Q: The target is bacteriohemerythrin: MPVKFLWDLRYSVGDEVIDSQHRRLFDLGNEMQNIQLPEVARTIMNLYRHTREHFDTEEQHMKVIGYHELDQHRELHNGLISGLNSLIEKPVDSVAGLERLKKFVYDWIIDHILNHDKKYFEFSQEKIKRNVTISKEISQ

The starting minibinder is: MSRYNRRLRRRFRRILRILKRIARRKGDDEALDLLDELEEFHEDTQKSGYTDEEISNEFRFFFNLLREIYFLLV

Here is the predicted structure of the unmutated complex.
């Protein structure tokens, strides 16, 4: 039974650009669940391009707000790319190989958004909340 | 740019040209589109701040993808 990425508000991190990129990754993950072997190269390239764009956007945002776990988050990103490279180090020429690739991508997208990007967004919101409180105190 | 990165870029471009010639001869427009997009992506990816690991992973991906496209052509 194919796995489907169903976007809903649980996956939102409250940033329009990041949410749009996450939705696009969900769309690519869904497309990937239905591909056959001749479509692997196109799909992997599209996935990599959008993943790279998303990681660059996210890391820049973390840098701007001073997220203290930026380096650790970059390591998660590098781990994903390294894992993808290991799975495609030889041509994907079997249904079993394709299914392993599909599962890797699905597991990564869900884990990354639910566990790591969401943690970052929660940090960002707490920082904004504290800054508003301090600003009100100074205005007194 | 390091000497290592320049050597990888030259190798990538050489293989890309070879695969484009093969794809043209076979009339495989999808492979040509993929190779053109990969070339454009490669040209756009010189970004300051990338670590040696990130650069290595990126070239690994480029060569892995060239291998996948070659597999489609044969």
């Amino acid at each position: 039974m194919p796995v489907k990425f169903l976007w809903d508000l649980r996956y939102s991190v409250g940033d329009e650009v990041i949410d749009s990129q996450h939705r696009r990754l969900f769309d690519l993950g869904n497309e990937m669940q239905n591909i056959q072997l001749p479509e692997v190269a196109r799909t992997i390239m599209n996935l990599y391009r959008h993943t790279r764009e998303h990681f660059d956007t996210e890391e820049q945002h973390m840098k701007v707000i001073g997220y203290h776990e930026l380096d650790q988050h970059r390591e998660l990103h590098n781990g994903l790319i390294s894992g993808l490279n290991s799975l495609i180090e030889k041509p994907v020429d079997s249904v079993a190989g394709l299914e392993r690739l599909k599962k890797f991508v699905y597991d990564w997208i869900i884990d990354h958004i639910l566990n790591h990007d969401k943690k970052y967004f929660e940090f960002s919101q707490e920082k904004i909340k504290r800054n508003v409180t301090i600003s009100k105190e100074i205005s007194q | 740019m390091s000497r290592y990165n320049r050597r990888l870029r030259r190798r990538f471009r050489r293989i890309l040209r070879i695969l484009k010639r093969i794809a043209r001869r076979k009339g495989d427009d999808e492979a040509l589109d993929l190779l053109d997009e990969l070339e454009e992506f490669h040209e756009d990816t010189q970004k300051s701040g990338y670590t040696d690991e990130e650069i290595s992973n990126e070239f690994r991906f480029f060569f892995n993808l060239l291998r996948e496209i070659y597999f489609l052509l044969v």

A: All structures and binding effects discussed here are computed, and only experiments could confirm them.

Q: What does E53R+E68A do to the starting binder?

A: Predicted binding is essentially unchanged, so the parent stays. Both sites are in the binder's third helix. R53 turns a like-charge encounter with target E75 into a salt bridge. A68 still touches target P91 but loses glutamate's hydrogen bond to the target's V92 backbone. The effects may cancel, or both may be small.

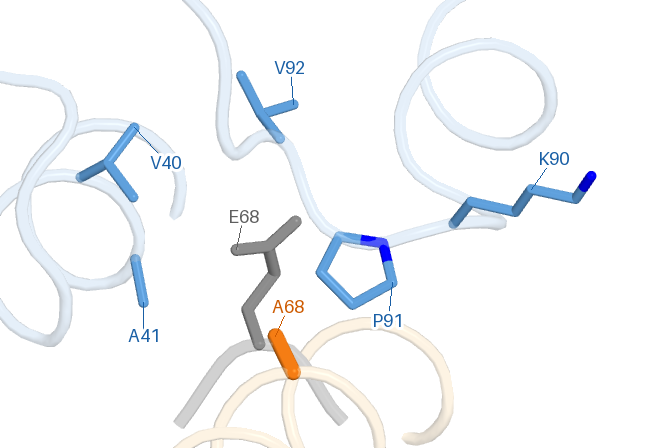
E68A near target A41, P91 and V92, with the old side chain gray, the new one orange and target residues blue. Dashes in these pictures mark polar contacts in a single prediction; the description keeps to bonds found in a majority of the models.

Q: What about E30D+F61P+R67E?

A: It is predicted to impair binding severely, and no reliable complex emerges. In the parent, E30 pairs with target R42, R67 hydrogen-bonds to the target's E89 backbone, and F61 lies against target I44, Y48, L84 and I88. Proline removes that ring and tends to disrupt helices, making it a plausible but unproven cause.

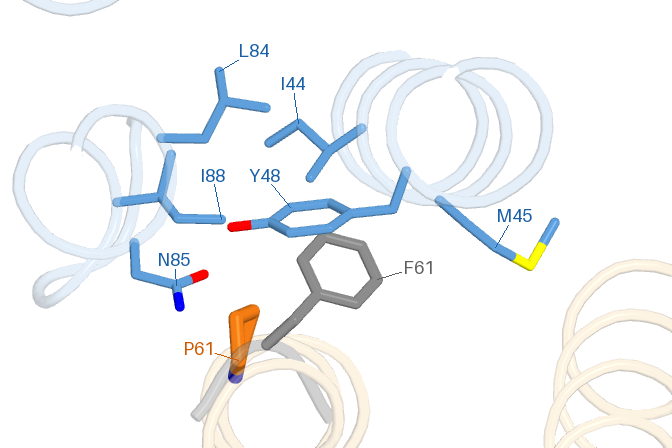
F61P beside target I44, Y48, L84 and I88.

Q: And F61Y+L65E?

A: This mutant comes out far behind in the prediction, with no dependable placement on the target. The parent's F61 and L65, a helical turn apart, cover a nonpolar patch that includes target A41, I44 and M45. Burying a hydroxyl or a carboxylate there is probably costly.

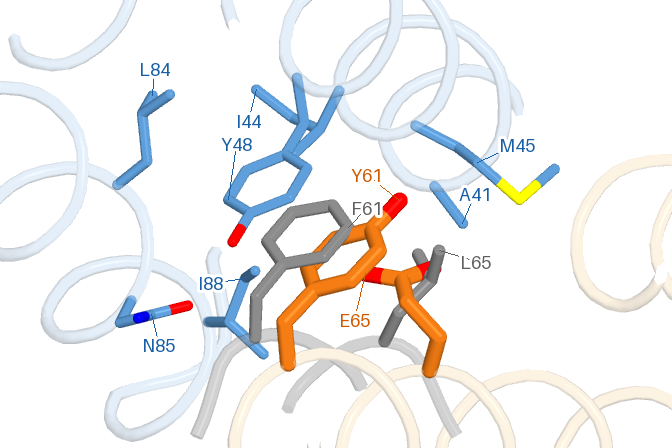
F61Y+L65E with target A41, I44, M45 and Y48.

Q: How does N57Y+N64K fare?

A: Predicted binding is greatly reduced. Both parent asparagines lie in helix three and contact target N85. Y57 keeps a backbone hydrogen bond to it but loses packing against target I81 and S82. K64 still touches target I88 but gives up both hydrogen bonds to N85. Larger side chains may fit poorly along this stretch.

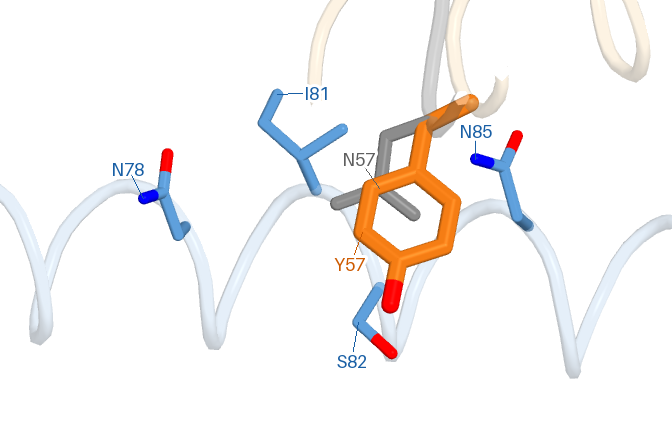
N57Y near target I81, S82 and N85.

Q: What happens with L34K+E53F+E58K?

A: It is far inferior by the score, and its bound arrangement is too uncertain to interpret. The mutations put a charge where L34, in helix two, rests on target A41, R42 and M45, and replace E58, which hydrogen-bonds to target Y48. Either could outweigh removing the like charge between binder E53 and target E75.

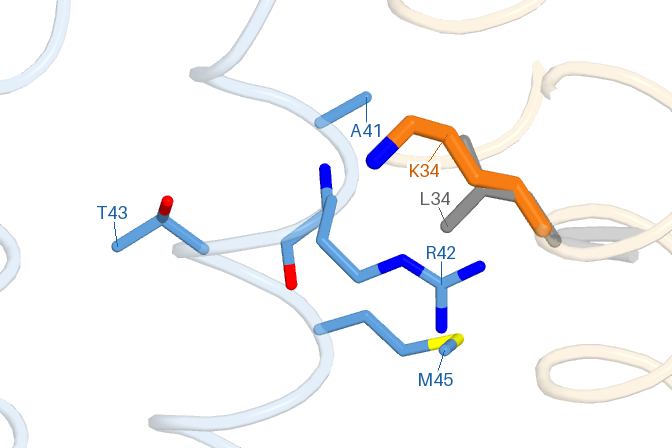
L34K near target A41, R42 and M45, with the mutant superimposed on the parent's pose.

Q: What about N57H+N64S?

A: Predicted binding is reduced. H57 only grazes target Y48, losing asparagine's contacts with target I81, S82 and N85. S64 stays against target I88 but makes no hydrogen bond to N85, perhaps because it is too short. Shrinking position 64 thus loses the same bonds as lengthening it.

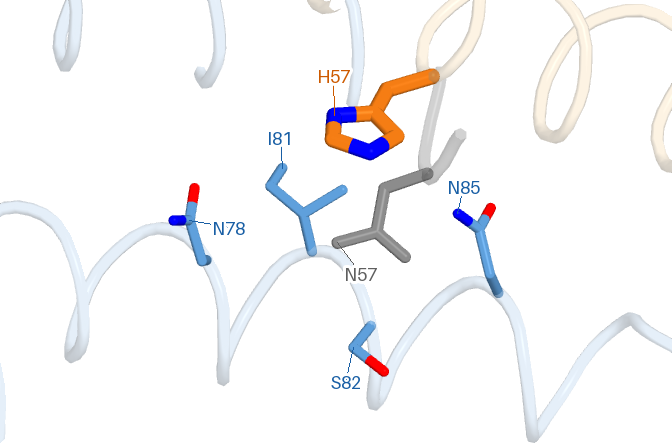
N57H with target I81, S82 and N85.

Q: And E30D+E58L?

A: The pair is predicted to impair binding. The shorter D30 hardly reaches target R42, so that salt bridge goes. L58 lies against target Y48 but cannot hydrogen-bond to it, and binder F61 loses its own contact with that ring. Nonpolar contact at 58 may be a poor substitute for a polar partner.

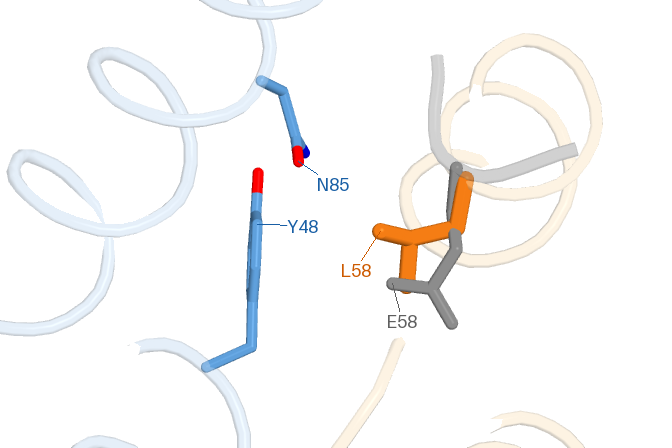
E58L near target Y48 and N85, with the parent superimposed on the new pose.

Q: What does E37M+E54I do?

A: Predicted binding is improved, and this mutant becomes the parent. M37, in helix two, gives up salt bridges to target R42 and R49 and packs against target M45 and R49, while binder E40 takes over pairing with R49. I54 keeps touching target N78, shedding a hydrogen bond to it, a salt bridge to target R74 and a like charge near target E59. Better nonpolar packing or less repulsion could explain the gain.

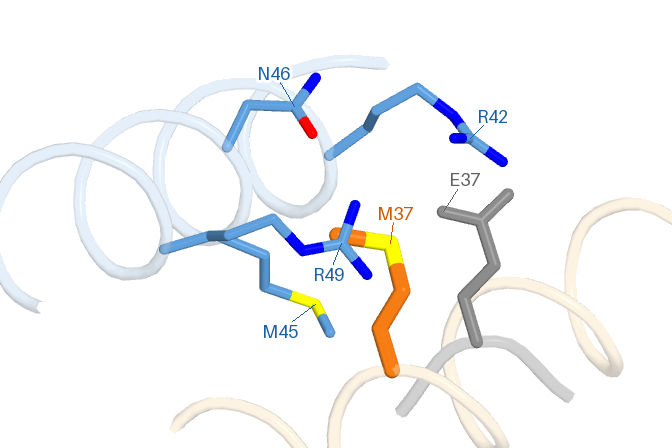
E37M among target R42, M45 and R49.

Q: How does M37L+I54Q compare with that parent?

A: The two are about level by the score, and the parent is kept. Leucine at binder position 37 holds on to target M45 but not R49. Q54 still touches target N78 and adds a hydrogen bond to target E75. Both positions appear to allow some choice among uncharged side chains.

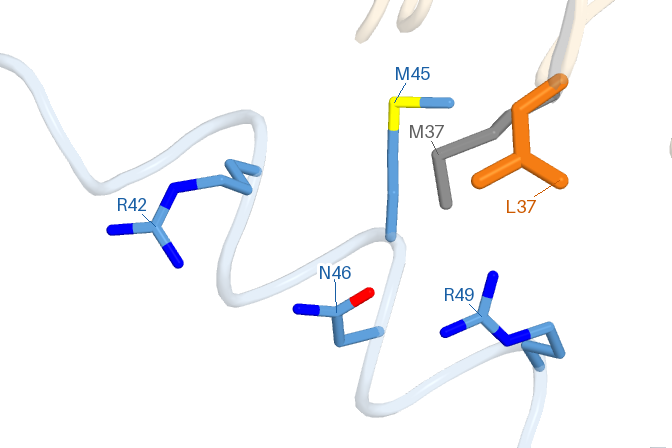
M37L beside target M45 and R49.

Q: What about L38H+F61L?

A: It comes out behind in the prediction. In helix two, H38 contacts target Y48 where leucine touched target M45. L61 retains target Y48, I81 and the backbone bond to N85, but loses I44, L84 and I88. Leucine probably fills too little of this surface, though histidine may share the blame.

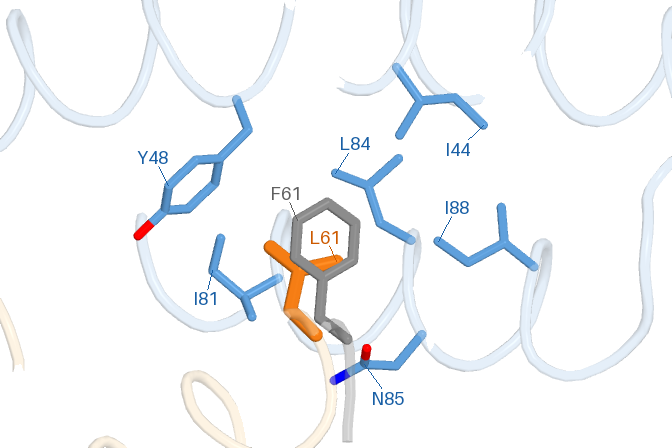
F61L with target I44, Y48, I81, L84 and I88.

Q: And M37E+N64I?

A: Predicted binding is sharply reduced, even though the restored E37 regains its salt bridge to target R42. I64 packs against target I88 and E89 but cannot make asparagine's hydrogen bond to target N85. That loss, shared with the lysine and serine mutants, may matter, as may undoing the methionine.

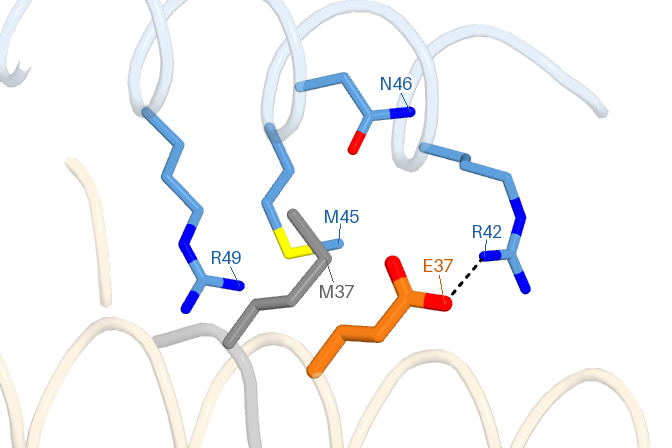
M37E near target R42, M45 and R49.

Q: What is the result of E58D+F61Y?

A: The mutant is much inferior by the score. D58 preserves the hydrogen bond to target Y48 and the salt bridge to target R52, though it loses a bond to target H77 and packing on Y48. Y61 keeps only target I88 from phenylalanine's broad set of contacts. With both tyrosine mutants faring badly, the added hydroxyl looks poorly accommodated, although it is never tested alone.

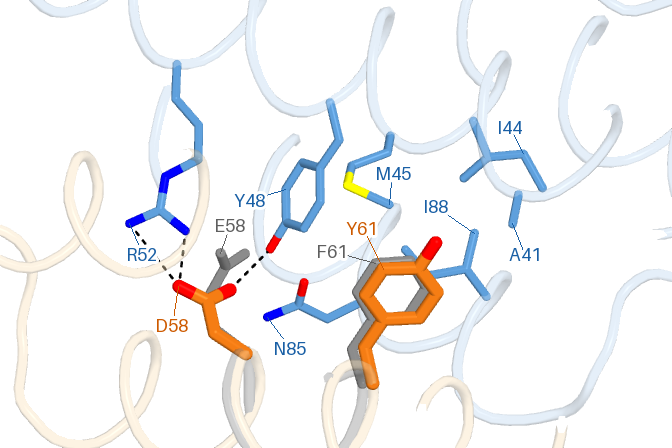
E58D+F61Y near target I44, Y48, R52 and I88, with the parent superimposed on the new pose.

Q: How about G49N+E68F+L72I?

A: These mutations are predicted to improve binding, and all three carry forward. Where E68 touched only target P91, F68 spreads across target L37, V40, A41, P91 and V92. I72 adds target L37 to its contact with target P38. N49, in the binder's loop, only brushes target K63 and R74. Covering the hydrophobic patch seems the likeliest benefit, which would fit the lack of gain in the mutant carrying little A68.

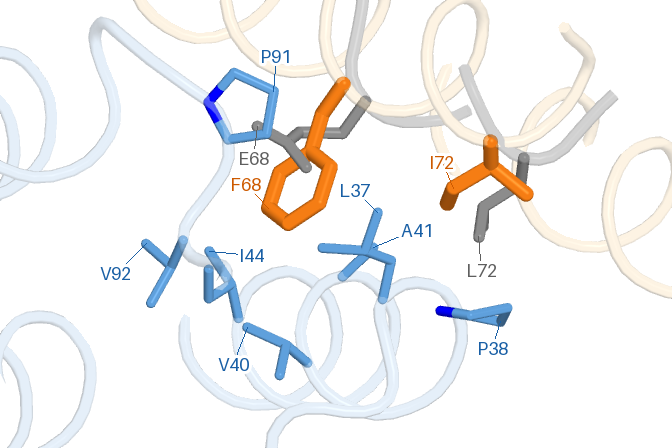
E68F+L72I against target L37, P38, V40, P91 and V92.

Q: What does Y50V+E58P+F61M do?

A: Predicted binding is drastically reduced, and the binder shifts position. V50 loses the loop tyrosine's hydrogen bond and packing with target R52, P58 loses target Y48, and M61 touches only Y48. Two rings are gone and a proline sits in helix three, so several causes are plausible.

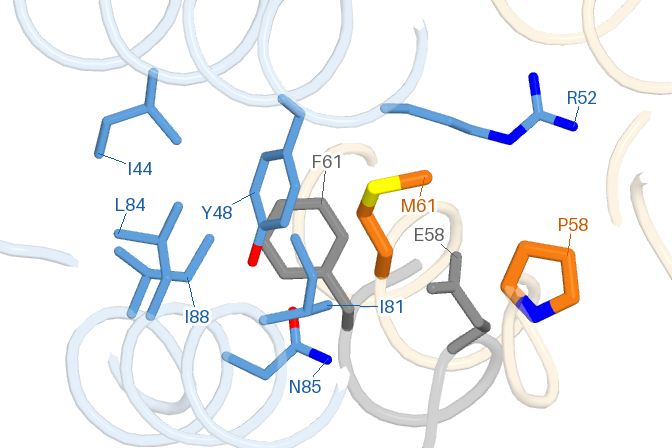
E58P+F61M with target I44, Y48, R52 and I88.

Q: And N57D+E58N?

A: This pair comes out ahead in the prediction and becomes the parent. N58 hydrogen-bonds to target Y48 and R52, where glutamate in the preceding parent bonded only to Y48. D57 touches target I81 and keeps the backbone bond to target N85, but loses other hydrogen bonds to target N78, S82 and N85. The link to R52 may help, yet the contacts do not fully explain the gain.

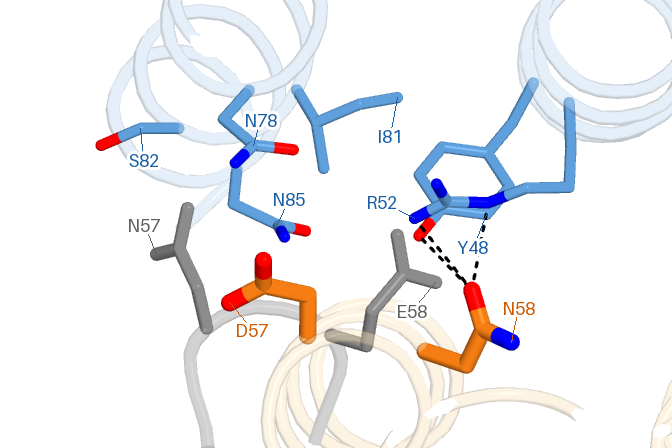
N57D+E58N near target Y48, R52, I81 and N85.

Q: What about L34W+E40D+D57Y?

A: It is predicted to impair binding greatly, with the binder displaced. W34 keeps target R42 and M45 but trades target P38 and A41 for N46 and R49. D40 loses the salt bridge to target R49, and Y57 makes no lasting contact. The bulky rings may keep the helices from seating as before.

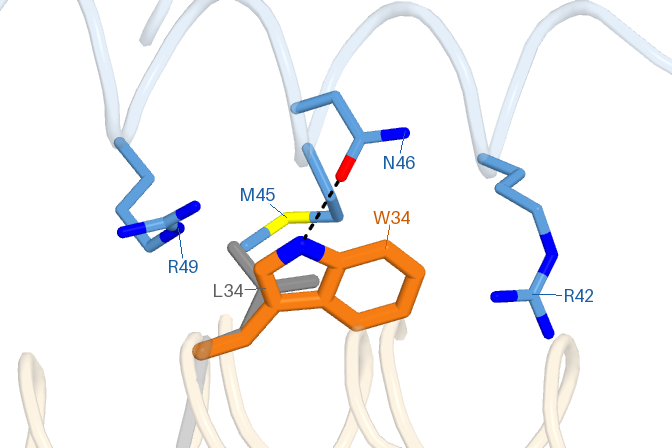
L34W near target R42, M45, N46 and R49, with the parent superimposed on the new pose.

Q: How does Y50E+N64D+I72V fare?

A: It falls far behind in the prediction, yielding no trustworthy complex. Glutamate replaces a ring that rests on target R52 and D56, bringing a negative charge toward D56. Aspartate lacks the amide hydrogens that N64 can offer the target's N85 backbone, and valine has less reach toward target L37 and P38. Any of these could contribute.

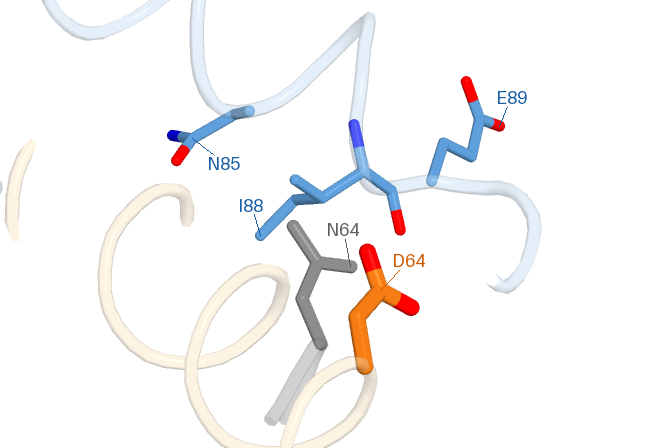
N64D with target N85, I88 and E89.

Q: And L34Y+Y50H?

A: Predicted binding is strongly reduced. Y34 hydrogen-bonds to target R42 and still touches target M45, but loses target P38 and A41, as tryptophan did. H50 holds neither of tyrosine's partners, target R52 and D56. The new hydrogen bond apparently cannot offset these losses.

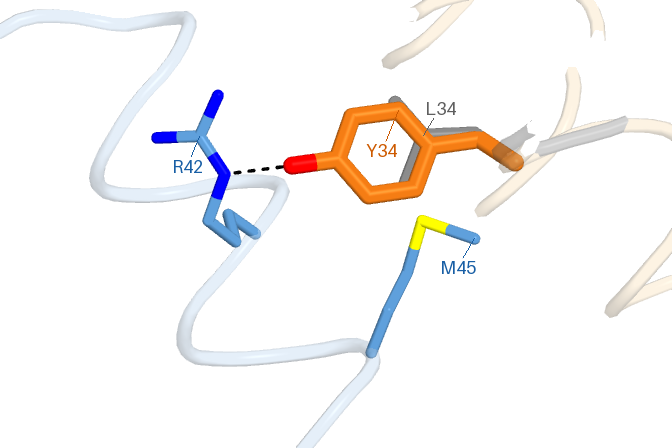
L34Y beside target R42 and M45, with the parent superimposed on the new pose.

Q: Which design is best overall?

A: The one carrying E37M+G49N+E54I+N57D+E58N+E68F+L72I. Its predicted binding is far better than the starting binder's, and its interface is modelled with confidence.

Its sequence is: MSRYNRRLRRRFRRILRILKRIARRKGDDEALDLLDMLEEFHEDTQKSNYTDEIISDNFRFFFNLLRFIYFILV

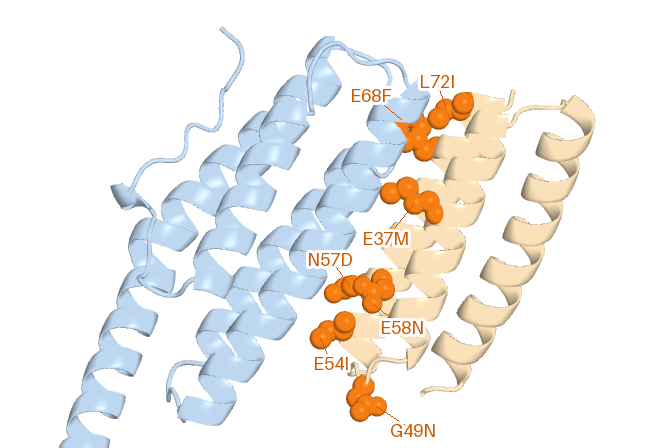
The final complex, with the target pale blue, the binder pale orange and side chains that differ from the start as orange spheres.

Q: What does this target want from a binder?

A: The predictions favor a nonpolar face with well-placed polar partners alongside, though mutations always come in groups, so individual preferences are inferred. Binder F61 is central, covering target I44, M45, Y48 and I88. Binder L34, L38, L65 and a methionine or leucine at 37 surround target M45. A large hydrophobic side chain such as F68, supported by binder F71 and I72, suits the patch formed by target L37, P38, V40, P91 and V92.

On the polar side, the predictions favor binder N64 against target N85, a compact aspartate or asparagine at 57, and N58 reaching target Y48 and R52. Binder Y50 lies over target R52 and D56, while binder E40 and D44 pair with target R49.

They disfavor replacing binder F61, N64 or Y50, putting rings at 34 or 57, placing charges at 34 or 65, and introducing proline into helix three. An extra salt bridge or hydrogen bond alone is no assurance of better predicted binding.